The surface this binder covers on MsrB, the peptide methionine sulfoxide reductase of Yersinia pestis, is mostly loops, with a few strand residues and a little helix. The binder is a 68-residue miniprotein. Every structure and binding effect described here is computed, and none has been measured.

Target sequence: MAKELNPTENIEKLSDIQRYVTQERGTEAPFTGKLLHNKRDGVYQCLCCHQPLFISESKFDSGCGWPSFYQPIDADSIRYIDDYSHNMHRIEIRCGNCDAHLGHVFPDGPQPTGERYCINSASLNFVDDQNGEQTAG

Starting binder: LRRLSKSNLAEIRELIRIAMNSDIGFTKKQFERFVKLLRKSEDKKQVVEFFMDLGLVEYAFWYLQNFQ

This is the structural model for those sequences.
């Protein structure tokens, strides 16, 4: 059975901030994300298509006010785009399946990767490993 | 151009510190105050430099994207 996630239903249910982030490349305000302080073991999926993107093991407290991960589940699940806005070079990341905006990656992260994926909570859906409970960001 | 006072900047810094030490980040009231203070500045460069001096690069980008 092929992976068949149709983002249309999820996109119709997006809150204003979730739409701004995922569909309009917006950035949520720092310290406002529902998943920022989530410590449960589980999988962080794309909010729009539910593709797995990050696991709780790679999540760390960066202190910056957005969910931070040091690596994705699979580099192929992420699309990397050069972003030259505001006369600075950043690397935008999007969901590799549905192209929803997620955030940016920086080279200032912890071991083992040295990378910090700075991700909008409003781009994620968390699935709890213990009970399958879902929390949209 | 209207600029933020030293006391405005100190209050913004304190709100960020409180959020960093909170299990819930900003309360609704704290977030509203944070945004209100940032909106007082007509000098975007002042606010960007403030965030950059604190090492808060993502805040500077968020600010530029969301404030006019």
């Amino acid at each position: 059975m092929a992976k068949e996630l149709n983002p249309t239903e999820n996109i119709e249910k997006l809150s204003d901030i979730q739409r701004y982030v995922t569909q309009e490349r917006g950035t949520e305000a720092p310290f406002t994300g529902k998943l920022l302080h989530n410590k449960r073991d589980g999988v962080y999926q794309c909010l729009c298509c539910h593709q797995p993107l990050f696991i709780s093991e790679s999540k760390f407290d960066s202190g910056c006010g957005w969910p931070s991960f040091y690596q994705p589940i699979d580099a192929d699940s992420i699309r990397y785009i050069d972003d030259y806005s505001h006369n600075m070079h950043r690397i935008e990341i999007r969901c590799g399946n549905c192209d929803a905006h997620l955030g940016h990656v920086f080279p200032d992260g912890p071991q083992p990767t040295g990378e910090r994926y700075c991700i909008n909570s409003a781009s994620l859906n968390f699935v709890d490993d213990q009970n399958g409970e879902q929390t949209a960001g | 151009l209207r600029r933020l006072s030293k006391s405005n900047l100190a209050e913004i810094r304190e709100l960020i510190r409180i959020a960093m030490n909170s299990d819930i980040g900003f309360t609704k009231k704290q977030f509203e105050r944070f945004v209100k203070l940032l909106r007082k500045s007509e000098d975007k460069k002042q606010v960007v430099e403030f965030f950059m001096d604190l090492g808060l690069v993502e805040y500077a980008f968020w600010y530029l994207q969301n404030f006019q």

Each variant is built on and compared with the incumbent, the best design so far. Swaps are always in the binder and carry forward only when a variant becomes the incumbent.

Q: What does W62Y/L64H do in helix 4?

A: Predicted affinity falls. Y62 keeps target A29 and P30 and reaches E28, but loses T27 and W66. H64 adds a hydrogen bond to target H86. Losing the broad tryptophan ring may outweigh that gain, though neither swap is tested alone.

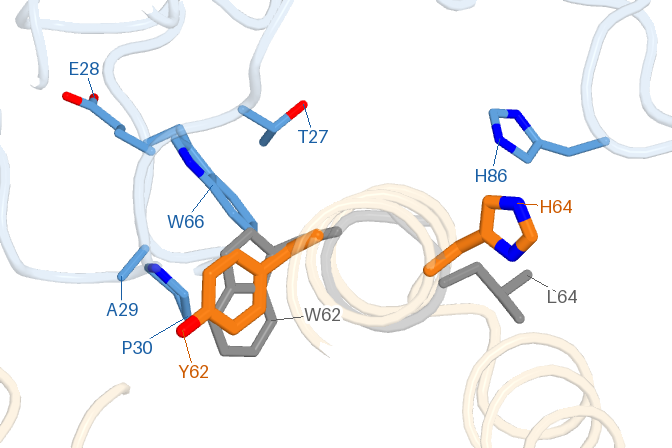
W62Y/L64H near target T27, P30, W66 and H86, with old side chains gray, new ones orange and target residues blue. The close-ups each come from a single predicted structure, whose polar contacts are dashed; the discussion ignores those that don't recur across predictions.

Q: How does E58D/N66E fare in the same helix?

A: It ranks lower. The shorter D58 still forms a salt bridge with target R116, and E66 still hydrogen-bonds to target Y20. Binder Q65 trades its bond to the target's T27 backbone for one to Y20, a possible cost.

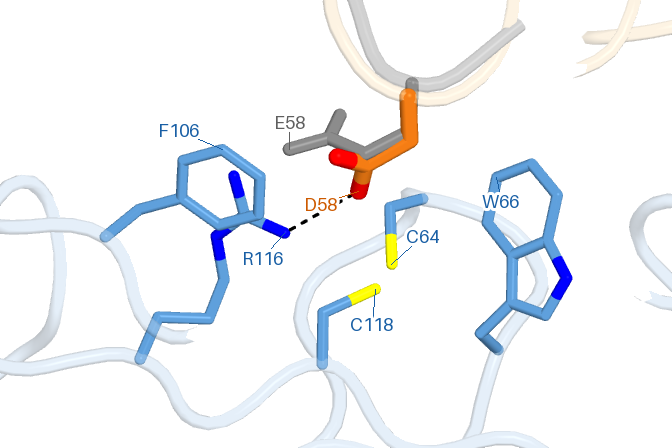
E58D beside target W66, F106 and R116.

Q: What about I24V, in the loop after helix 1?

A: Predicted affinity is essentially unchanged. Either side chain only grazes target F31 and H37, so one carbon fewer probably matters little.

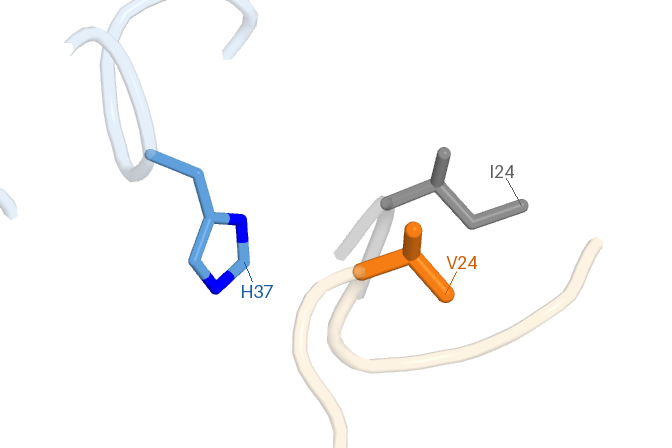
I24V beside target H37.

Q: What happens with M20L/L64S?

A: The modelled interface deteriorates. In helix 1, L20 keeps target F31 and adds G63, while the small S64 gives up most of leucine's contact with target H86. That lost packing is a plausible cause, but the swaps cannot be separated.

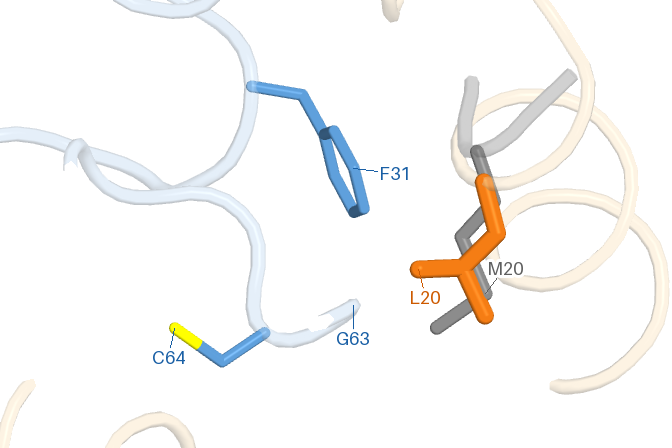
M20L near target F31, G63 and C64.

Q: And A19W, in helix 1?

A: This swap is predicted to destabilize the complex. Tryptophan rests against target F31 just as alanine does. No lost contact explains the result, though the bulky ring may be hard to accommodate.

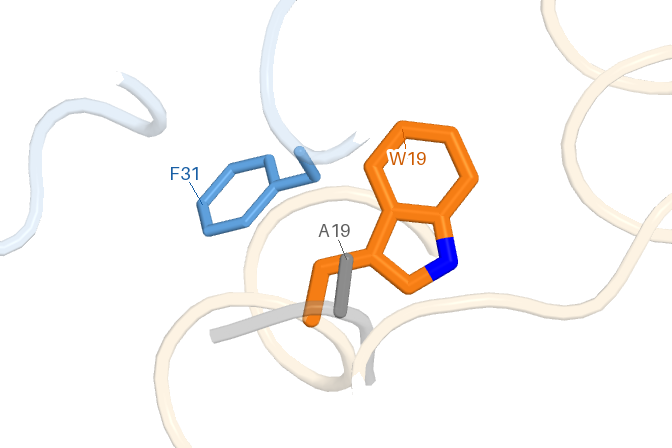
A19W beside target F31.

Q: Where does M20R/V57I land?

A: Predicted affinity rises, making this the incumbent. R20 keeps methionine's contact with target F31 and also reaches G63, hydrogen-bonding to its backbone. Arginine's long stem and polar tip seem suited to a ring with accessible backbone nearby. In helix 4, I57 settles against target M88, which valine only brushes. Either swap could be responsible.

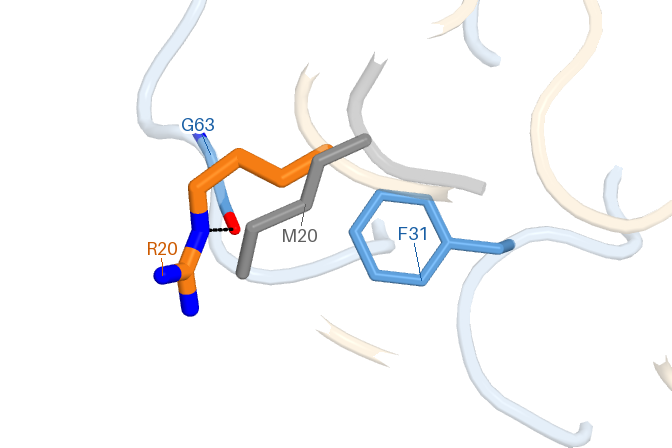
M20R with target F31 and G63.

Q: What does Y59F change in helix 4?

A: The variant ranks slightly higher and takes over as incumbent. Removing the hydroxyl ends a hydrogen bond to the target's C64 backbone. The ring stays against target P30 and W66 and exchanges C64 for F31, a nonpolar setting that may suit phenylalanine.

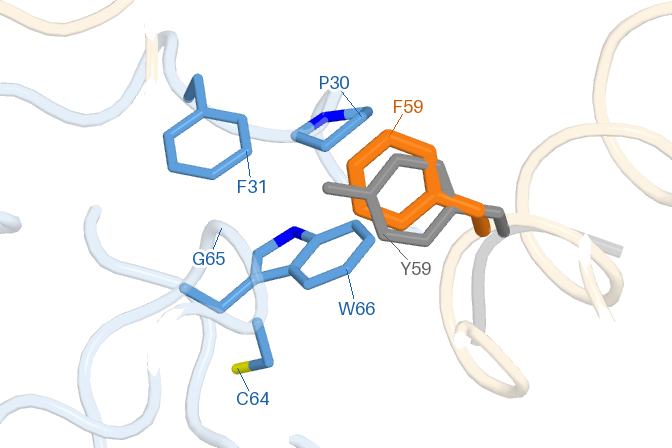
Y59F among target P30, F31, C64 and W66.

Q: How does R20D/F31D compare?

A: It ranks about level. D20 keeps target F31 but loses G63, and binder D31, in helix 2, keeps target T32 but loses A29. New contacts, from binder I16 to target F31 and binder F59 to target C64, may compensate.

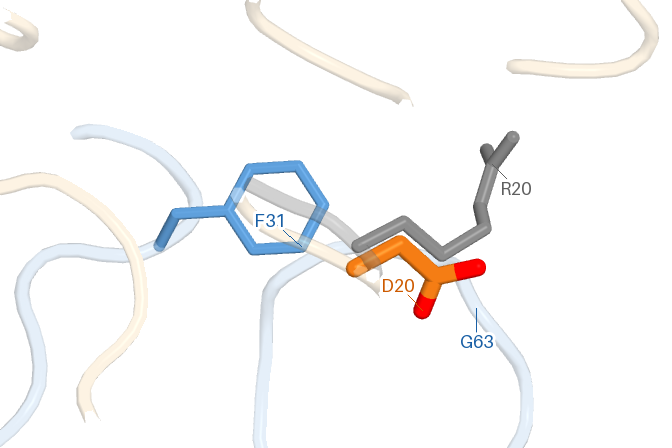
R20D near target F31 and G63.

Q: What follows from R20Y/D23Q?

A: Predicted affinity decreases. The tyrosine lies against target F31 and G63 without arginine's hydrogen bond, while loop residue Q23 preserves the backbone bond to target H37. The missing bond may contribute, although the previous variant loses it at no net cost.

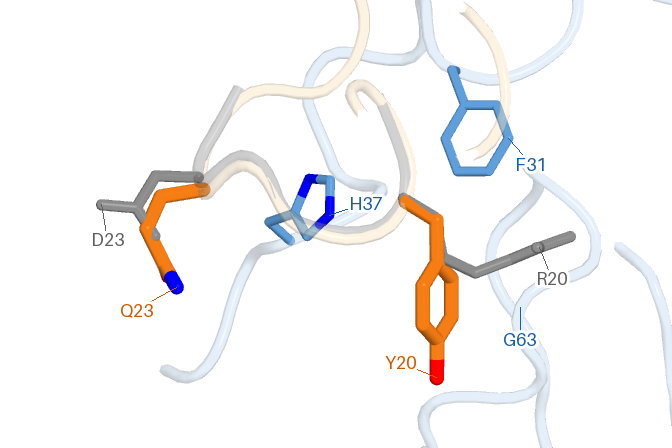
R20Y/D23Q with target F31, H37 and G63.

Q: What about F31L/Q68N?

A: The modelled interface improves slightly, and both swaps join the incumbent. Binder L31 holds target T32 but lets go of A29, and the terminal residue 68 has no lasting target contact in either form. These contacts do not explain the gain.

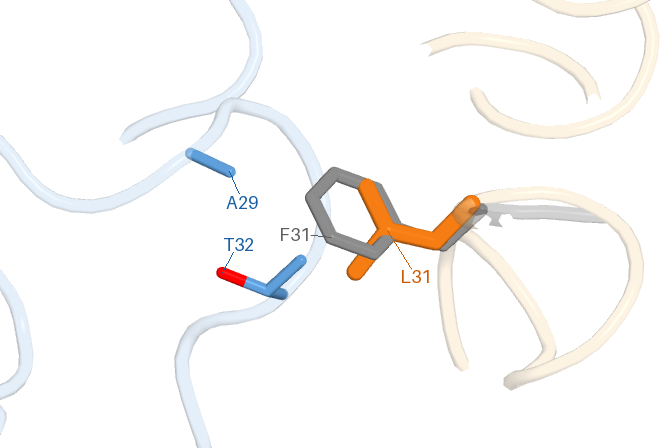
F31L beside target A29 and T32.

Q: How does F59L fare?

A: Predicted affinity holds roughly steady. Leucine retains target P30 and W66 but loses F31, which binder I16 now touches. An aromatic ring appears to be optional here.

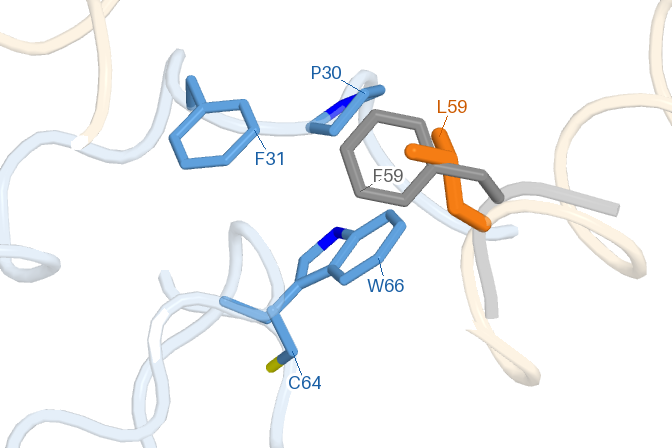
F59L among target P30, F31, C64 and W66.

Q: What does E58D/F59Y do?

A: The ranking hardly moves. D58 preserves the salt bridge to target R116 and the packing against W66 and F106. Y59 leaves target F31 and recovers its bond to the C64 backbone, apparently a near-even trade in this pairing.

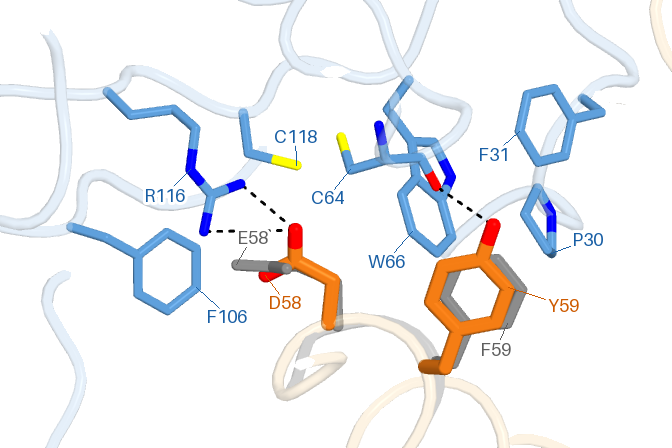
E58D/F59Y near target F31, C64, W66, F106 and R116.

Q: And I57V/F59H?

A: Predicted affinity stays about the same. I57 only skims target M88 in the incumbent, and valine has no persistent contact. H59 keeps target P30, F31 and W66 while adding a hydrogen bond to the C64 backbone. The bond to target H37 shifts from binder D23 to G25.

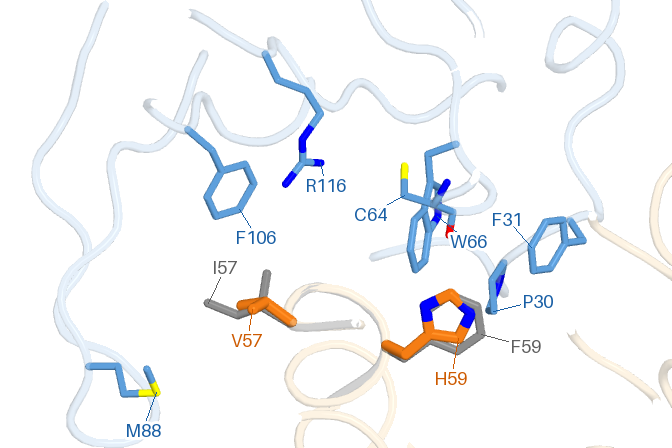
I57V/F59H near target P30, F31, C64, W66 and M88.

Q: What happens with R20M alone?

A: The variant ranks lower. Methionine still touches target F31 but loses G63, and the backbone bonds from binder S22 and D23 to target H37 disappear. This isolates arginine's advantage over methionine and suggests that it helps position the neighboring loop.

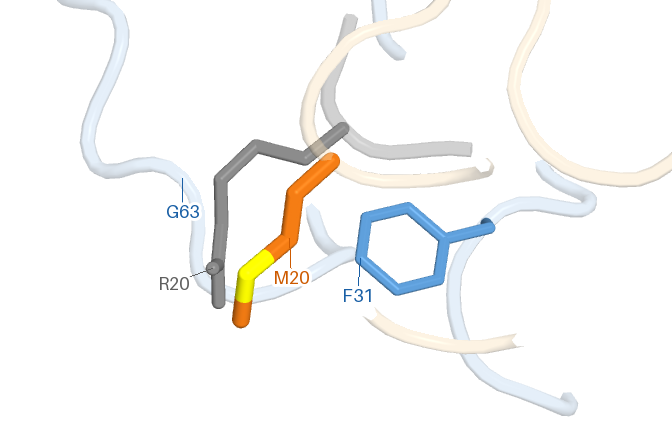
R20M beside target F31 and G63.

Q: What does R20M/F59H give?

A: Predicted affinity falls sharply. The binder cannot be placed reliably on the target, so there are no new contacts to interpret. Histidine is tolerated earlier with R20 present, hinting that a more polar ring at 59 is harder to accept without arginine's hold on target G63.

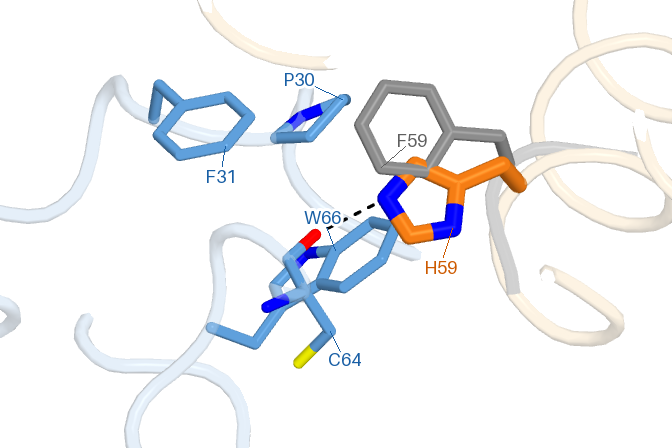
F59H near target P30, F31, C64 and W66.

The best design overall is M20R/F31L/V57I/Y59F/Q68N. It ranks far higher than the start, and its interface is predicted with confidence.

Final binder: LRRLSKSNLAEIRELIRIARNSDIGFTKKQLERFVKLLRKSEDKKQVVEFFMDLGLIEFAFWYLQNFN

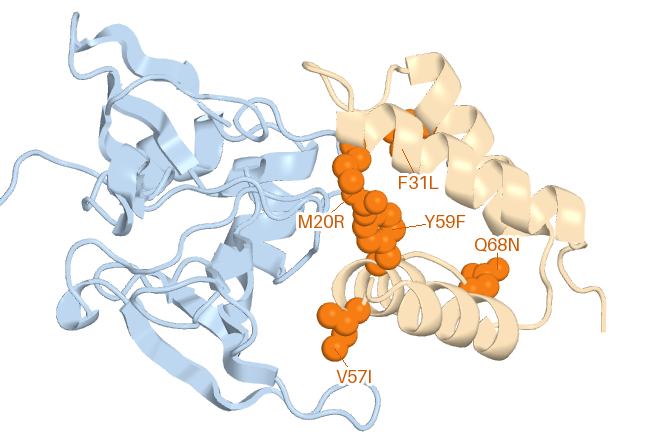
The final complex, with the target pale blue, the binder pale orange and side chains that differ from the start as orange spheres.

What does this target want? The predictions favor a binder whose helix 4 carries large nonpolar side chains: W62 against target T27, A29, P30 and W66, F61 against target H86, M88 and R90, and L64 against target H86. At binder position 59, phenylalanine slightly beats tyrosine, and leucine does about as well as phenylalanine. Polar contacts surround this core, with binder E58 pairing with target R116, Q65 bonding to target R25 and T27, and N66 to target Y20. Binder F61 and Q65 are never varied, so their roles rest on modelled contacts alone.

Outside that helix, the predictions favor arginine at binder position 20, spanning target F31 and G63, a small residue at 19, and a loop whose backbone meets target H37. They argue against tryptophan at 19 and methionine at 20, especially methionine combined with histidine at 59. The pairs W62Y/L64H, E58D/N66E, M20L/L64S and R20Y/D23Q are also disfavored, though the cost cannot be assigned to either member.